# A nanobody against a Gordonia DUF5663 domain-containing protein

The starting design is a nanobody that lies against a mostly helical face of its target, a DUF5663 domain-containing protein from Gordonia.

Target: MFELNDEFLGEVGLADLPEEGRLPFLQHVYATLEQRVGKVLSEGLTNEQLSQFEAFADRDSAKVDAWLAVWAPDYLDDPEFQRLQRDMGHVAGAVDLRAEYAAQLWMVVNRPNYRETVMQILAEVKSEIAANREAILRASR

Starting nanobody: DVQLQASGGGSVQAGGSLRLSCVASQNIINFKLMGWYRQVPGSQRERVALIMYGFTFYAGSVEGRFTISRDNAKNSIYLQMNNLKPEDSAVYYCRASKGTEYWGQGTQVTVSS

The predicted pose of the binder on its target:
Amino acid sequence: MFELNDEFLGEVGLADLPEEGRLPFLQHVYATLEQRVGKVLSEGLTNEQLSQFEAFADRDSAKVDAWLAVWAPDYLDDPEFQRLQRDMGHVAGAVDLRAEYAAQLWMVVNRPNYRETVMQILAEVKSEIAANREAILRASR
Amino acid sequence: DVQLQASGGGSVQAGGSLRLSCVASQNIINFKLMGWYRQVPGSQRERVALIMYGFTFYAGSVEGRFTISRDNAKNSIYLQMNNLKPEDSAVYYCRASKGTEYWGQGTQVTVSS
Repeated sequence: MFELNDEFLGEVGLADLPEEGRLPFLQHVYATLEQRVGKVLSEGLTNEQLSQFEAFADRDSAKVDAWLAVWAPDYLDDPEFQRLQRDMGHVAGAVDLRAEYAAQLWMVVNRPNYRETVMQILAEVKSEIAANREAILRASR
Repeated sequence: DVQLQASGGGSVQAGGSLRLSCVASQNIINFKLMGWYRQVPGSQRERVALIMYGFTFYAGSVEGRFTISRDNAKNSIYLQMNNLKPEDSAVYYCRASKGTEYWGQGTQVTVSS
């Protein structure tokens, strides 16, 4: 996990960014990361894979359970499922818990290098910001 | 019980830009899916751009040209559409889901050559 704060601004050469421009800029950086990560995650996914993820968001119990029967038939014994069960406060319905677990596992199954990809994209964005420091400071004034 | 109001459609020449907005009647921070779909008459509704579990996904046909974003304080999602092409002409629907799916009524986008 990374933090986009004043230390980050210093790392990319924007320690002089005016105070009122800092939050909007950091929000822009978060949006840029979200977009680039999404582009990489979307590449090569089939309509079926995306439909599975949509079904988890929709809490479609039949589709959630069919997917789990293939990918995690013993999910009740998985420590990650048990952690989610504890963490969700259990005001969520049973389908909410299974769908949340399925969504997390879906990412691991379909994009096992996800964390490395995020870190690489962050490094690229940092490099771009540093390379455009003068233009960014000029636009903020 | 959640109402979605889409706006921002219109007519534009190819190469132009439009920004669609979708305002929800309730707080959107807990929705697991929000995004935009489009449909031309006689065709199936297709995914355009989605935020699912905090990750964005784009249709290949709009990648690099369209940008989805959200503003939780305004309970809104947006679709910035740049370098529009005639094949982008459609009714654009916003959608949200938190176990129940909700749809806006749509907004027409027309791109002329």

Numbering is sequential along each chain, not an antibody scheme. The binder's CDR2 runs past target Glu34 to Ser42 and reaches target Leu45, Leu50 and Phe53. Binder Lys32, Arg47 and Arg95 form salt bridges with target Glu100, Glu54 and Asp58, respectively. All structures and effects here are a model's predictions, plausible but untested by experiment.

## 1. Binder positions 55 and 56

Think of Phe55→Ile with Thr56→Ile as a predicted upgrade to binding. Binder position 55 trades target Val37 and Leu41 for Met107, keeping Tyr114. Position 56 loses its hydrogen bond to target Glu34 but rests against Glu34 and Gln35. Branched nonpolar side chains may fit better here, though neither is tested alone. This becomes the best design so far.

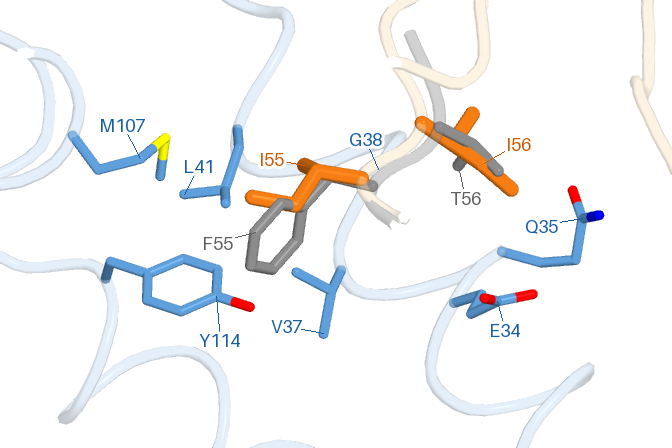
Phe55→Ile and Thr56→Ile near target Glu34, Gln35, Met107 and Tyr114, with old side chains gray, new ones orange and target residues blue. In every panel, a dashed line is a polar contact in that particular model; the text goes by what most predictions agree on, which may be fewer bonds.

## 2. Binder positions 53, 56, 58 and 95

The variant with Tyr53→Lys, Ile56→Leu, Tyr58→Lys and Arg95→Lys is predicted to bind much worse. Binder Tyr53 nestles among target Phe53, Phe56, Ala57 and Ala103 and hydrogen-bonds to Arg59 and nearby backbone; lysine only grazes Phe53. Binder Lys95 keeps the salt bridge to target Asp58 but loses Glu54, perhaps because it lacks arginine's broad charged tip.

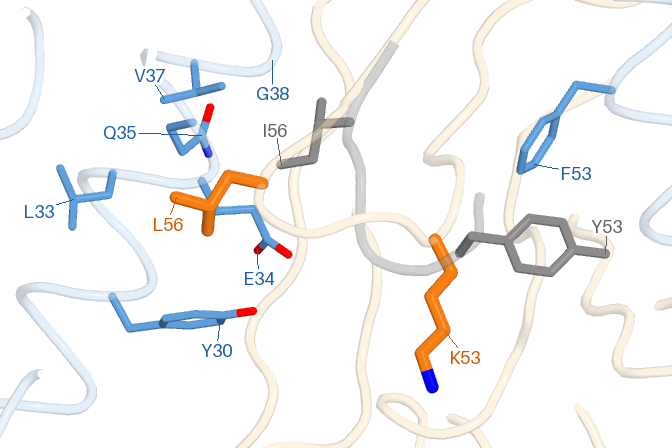
Tyr53→Lys and Ile56→Leu near target Tyr30, Glu34, Gly38 and Phe53.

## 3. Binder positions 33, 56, 57 and 95

Against the best design so far, the variant with Leu33→Lys, Ile56→Thr, Phe57→Leu and Arg95→Tyr has a far looser predicted hold. The binder shifts, and its Lys33 takes over the salt bridges to target Glu54 and Asp58. Its Leu57 reaches only target Leu50, where phenylalanine also covers Leu45, Phe53 and Trp106. Relocating the positive charge apparently cannot offset the losses.

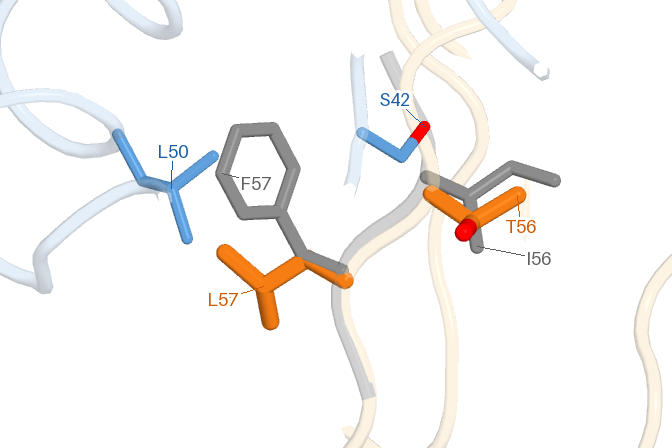
Phe57→Leu and Ile56→Thr near target Ser42 and Leu50, with the old binder laid onto the new pose.

## 4. Binder positions 57 and 95

Phe57→Tyr with Arg95→Gly sharply weakens predicted binding. The model cannot place the binder reliably. Glycine removes the charge facing target Glu54 and Asp58, while tyrosine adds a hydroxyl at a nonpolar patch; either could be responsible.

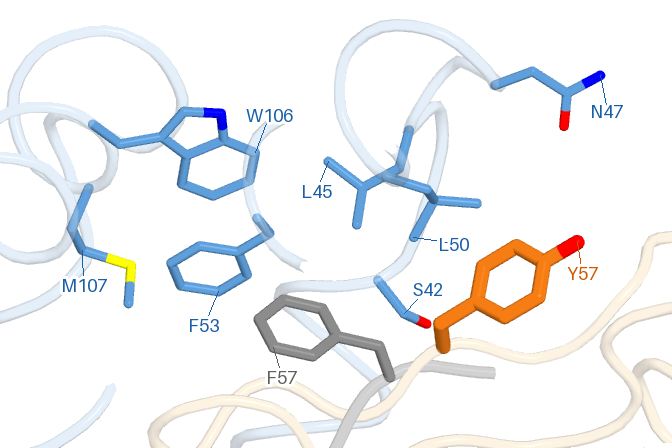
Phe57→Tyr near target Leu45, Leu50, Phe53 and Trp106.

## 5. Binder positions 53, 54, 58 and 97

Tyr53→Trp, Gly54→Ala, Tyr58→Gln and Ser97→Glu together bring a large loss in predicted affinity. No dependable placement emerges, so the cause is uncertain. Binder Ser97 hydrogen-bonds to target Asp58, which would probably repel a glutamate.

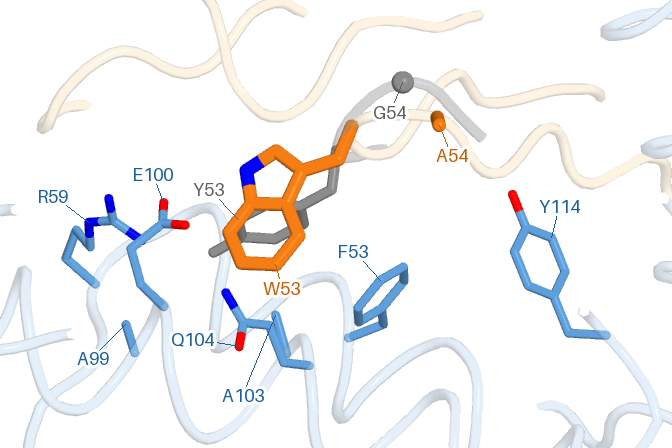
Tyr53→Trp and Gly54→Ala near target Phe53, Arg59 and Ala103, with the variant laid onto the earlier pose.

## 6. Binder positions 29, 32, 53 and 98

Think of Ile29→Ser, Lys32→Arg, Tyr53→Ser and Lys98→Leu as a predicted downgrade. Binder Arg32 preserves the salt bridge to target Glu100, and positions 29 and 98 contribute little contact before or after. The likelier cost is binder Ser53, too short to reproduce tyrosine's packing and hydrogen bonds.

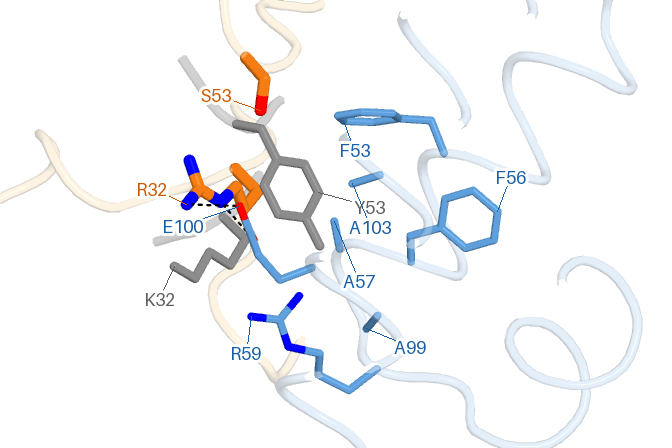
Tyr53→Ser and Lys32→Arg near target Phe53, Ala57, Arg59 and Glu100.

## 7. Binder positions 56, 57, 98 and 101

The variant with Ile56→Val, Phe57→Trp, Lys98→Arg and Glu101→Ala is predicted to bind better. Binder Val56 forms backbone hydrogen bonds with target Gly38 and Ser42. Binder Trp57 covers target Ser42, Leu45 and Leu50, and Ile55 settles against the target's Leu41, Ser42 and Leu45.

Binder Ala101 removes a negative charge near target Asp58, while Arg98 only brushes target Ala57. Closer CDR2 seating and reduced repulsion may both help. All four replacements carry forward in the best design so far.

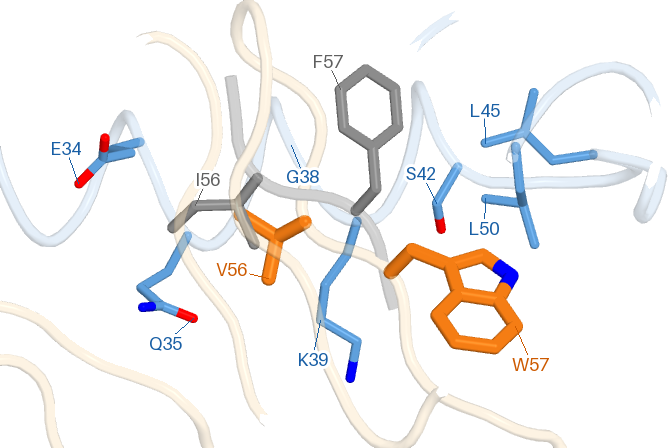
Phe57→Trp and Ile56→Val near target Gly38, Ser42, Leu45 and Leu50.

## 8. Binder positions 52 and 95

Against that design, the variant with Met52→Ile and Arg95→His has a much looser predicted hold. Binder Ile52 still touches target Phe53. Histidine, shorter than arginine and mostly neutral, loses the salt bridges to target Glu54 and Asp58, the probable cause.

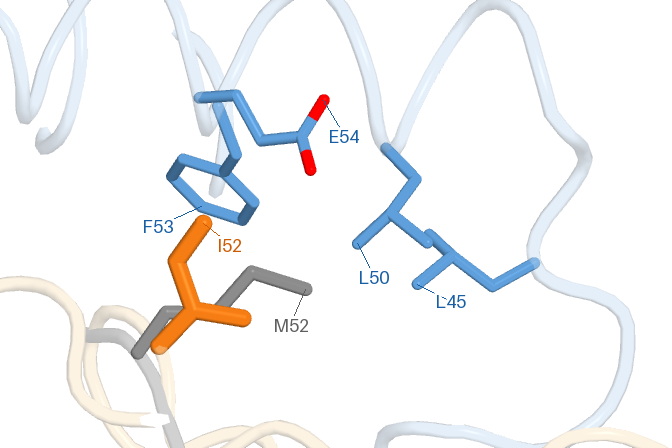
Met52→Ile near target Leu50, Phe53 and Glu54.

## 9. Binder positions 53 and 55

Tyr53→Trp with Ile55→Val greatly weakens predicted binding. Tryptophan stays against target Phe53 and Ala103 but lacks tyrosine's hydrogen bonds. Valine leaves the patch around target Leu41 and Leu45 for Tyr114, and binder Val56 loses its bond to target Gly38. Even these conservative replacements seem to unseat CDR2.

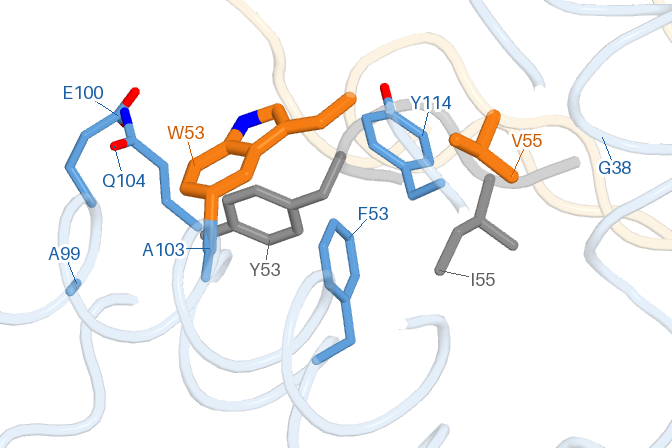
Tyr53→Trp and Ile55→Val near target Phe53, Ala103 and Tyr114.

## 10. Binder positions 32, 53, 56 and 100

Lys32→Met, Tyr53→Leu, Val56→Ile and Thr100→Gly give a steep drop in computed affinity. Binder Met32 spreads across target Phe53, Phe56 and Ala103 but cannot form a salt bridge with Glu100. Binder Leu53 lacks tyrosine's hydrogen bonds. The added nonpolar contact apparently does not repay these polar losses.

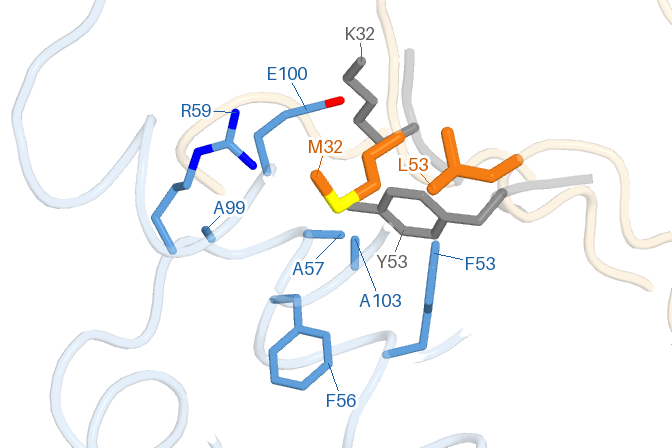
Tyr53→Leu and Lys32→Met near target Phe53, Phe56, Glu100 and Ala103.

## 11. Binder positions 33 and 56

Think of Leu33→Ile with Val56→Ile as a major predicted downgrade. Both retain their contacts, with binder Ile33 adding target Phe53 and binder Ile56 adding target Glu34 and Gln35. The contacts do not explain this result.

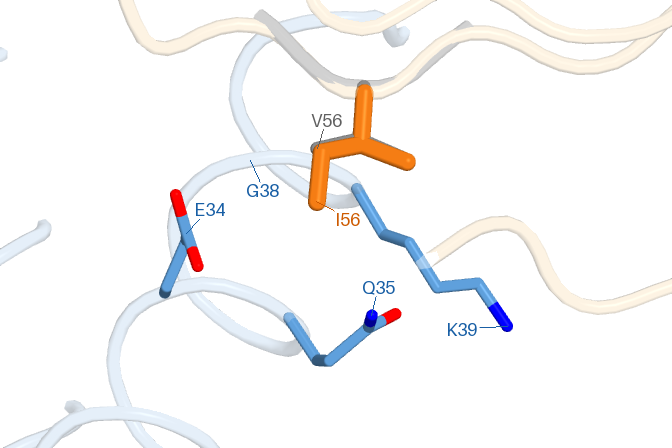
Val56→Ile near target Glu34, Gln35, Gly38 and Lys39.

## 12. Binder positions 32 and 53

The variant with Lys32→Tyr and Tyr53→His is expected to bind far worse. Binder Tyr32 hydrogen-bonds to target Arg59 but gives up the Glu100 salt bridge. Binder His53 keeps only target Phe53 and Ala103, and Ile55 leaves the target's Leu41 and Leu45, suggesting a wider disturbance of CDR2.

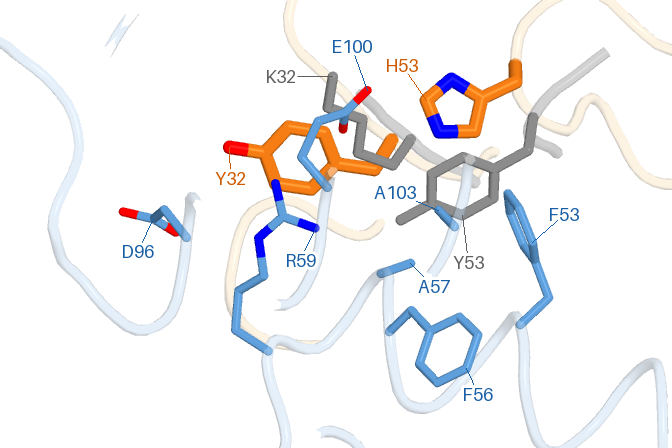
Tyr53→His and Lys32→Tyr near target Phe53, Arg59, Glu100 and Ala103.

## 13. Binder positions 32, 52, 55 and 56

Against the best design so far, the variant with Lys32→Arg, Met52→Ile, Ile55→Asn and Val56→Asn has a far looser modelled hold. Binder Asn55 abandons the nonpolar patch to hydrogen-bond with target Tyr114, and Asn56 loses the backbone bonds to target Gly38 and Ser42. Polar amides seem poorly suited to this stretch.

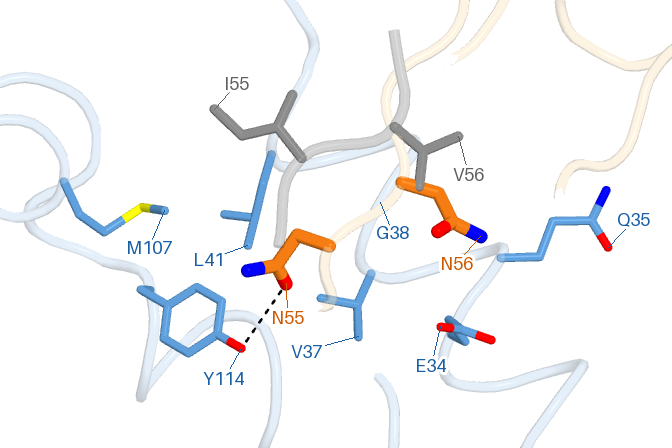
Ile55→Asn and Val56→Asn near target Glu34, Gly38, Leu41 and Tyr114.

## 14. Binder positions 50, 55, 98 and 99

Leu50→Thr, Ile55→Pro, Arg98→His and Gly99→Tyr severely weaken predicted binding. The binder's position becomes uncertain. Proline might distort CDR2, and tyrosine might crowd the backbone hydrogen bond that binder Gly99 makes with target Ala57.

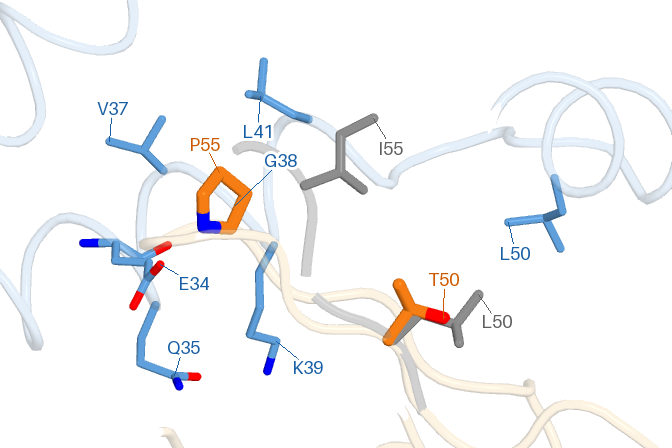
Ile55→Pro and Leu50→Thr near target Val37, Leu41 and Leu50, with the variant laid onto the earlier pose.

## 15. Binder positions 55 and 98

Ile55→Asn with Arg98→Ser brings a large loss in predicted affinity. Binder position 98 skims target Ala57 either way. Asparagine is the likelier cause, exchanging the target's Leu41, Ser42, Leu45 and Phe53 for Met107. Binder Lys32 also loses its salt bridge to target Glu100.

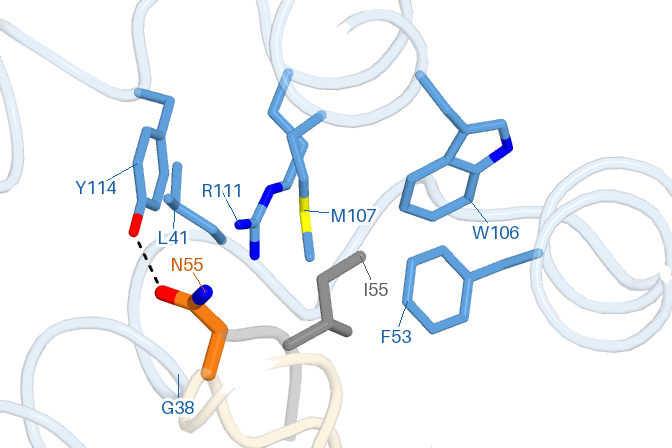
Ile55→Asn near target Leu41, Phe53 and Met107.

## 16. Binder positions 52, 53, 54 and 56

Think of Met52→Phe, Tyr53→Pro, Gly54→Leu and Val56→Ile as roughly neutral for predicted binding. Proline keeps only target Phe53 of tyrosine's partners. However, binder Leu54 reaches target Met107 and Tyr114, and binder Phe52 adds target Leu50 and Trp106. This nonpolar contact may compensate. The best design so far stays unchanged.

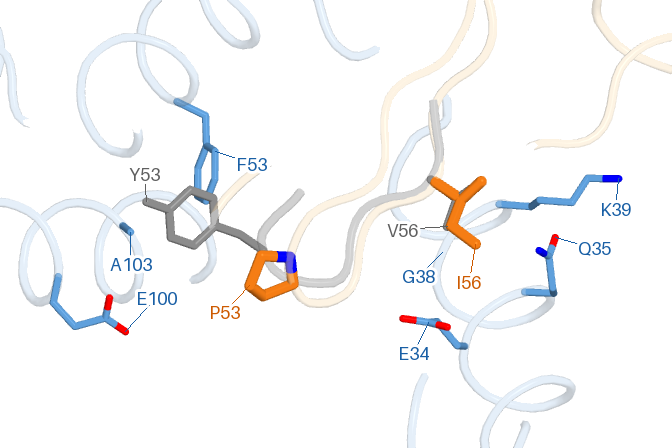
Val56→Ile and Tyr53→Pro near target Glu34, Gln35, Gly38 and Phe53.

## 17. Binder positions 53, 54, 56 and 100

The variant with Tyr53→Pro, Gly54→Leu, Val56→Ile and Thr100→Gly is predicted to bind about the same and is not carried forward. Binder Leu54 lies against target Val37 and Tyr114, while Gly100 remains peripheral. Phe52 is thus unnecessary for breaking even, and the binder's Pro53–Leu54 pair may be an alternative way to seat the loop.

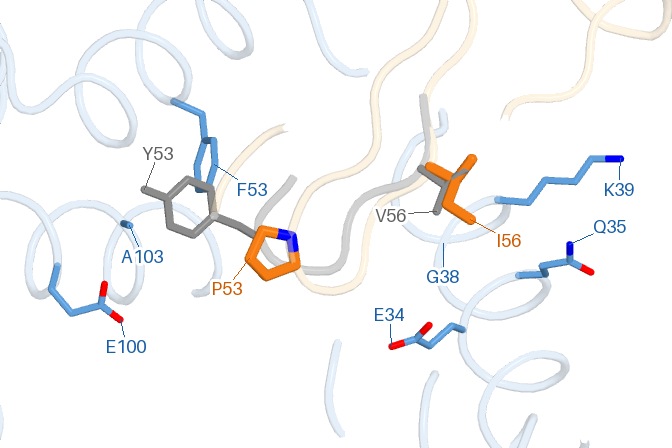
Val56→Ile and Tyr53→Pro near target Gln35, Gly38, Phe53 and Ala103.

## The best design and the target's preferences

Variant 7 is the best overall, with a confidently modelled interface and far better predicted binding than the start. It carries Phe55→Ile, Thr56→Val, Phe57→Trp, Lys98→Arg and Glu101→Ala.

Final nanobody: DVQLQASGGGSVQAGGSLRLSCVASQNIINFKLMGWYRQVPGSQRERVALIMYGIVWYAGSVEGRFTISRDNAKNSIYLQMNNLKPEDSAVYYCRASRGTAYWGQGTQVTVSS

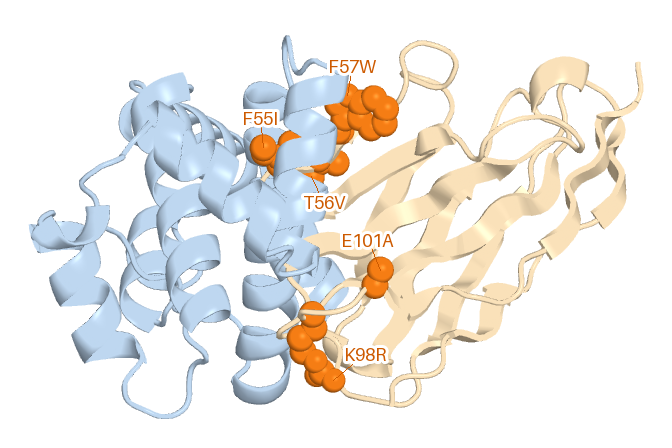
The final complex, with the target pale blue, the binder pale orange and side chains that differ from the start as orange spheres.

Because replacements came in groups, single-position preferences are inferences. The predictions favor a nonpolar CDR2, with binder Ile55 against target Leu41, Leu45 and Phe53, Val56 backbone-bonded to target Gly38 and Ser42, and a large aromatic at 57 over target Leu45 and Leu50. At binder position 53 they favor tyrosine, which combines packing with hydrogen bonds; only variants with proline there and Leu54 beside it keep pace.

They also favor positive charge facing the target's acids: binder Arg95 at Glu54 and Asp58, and binder Lys32 at Glu100. Every variant replacing either fares worse. Other changes they disfavor are a polar or smaller residue at binder position 55 and, more tentatively, an acidic one at 97 or 101, close to target Asp58.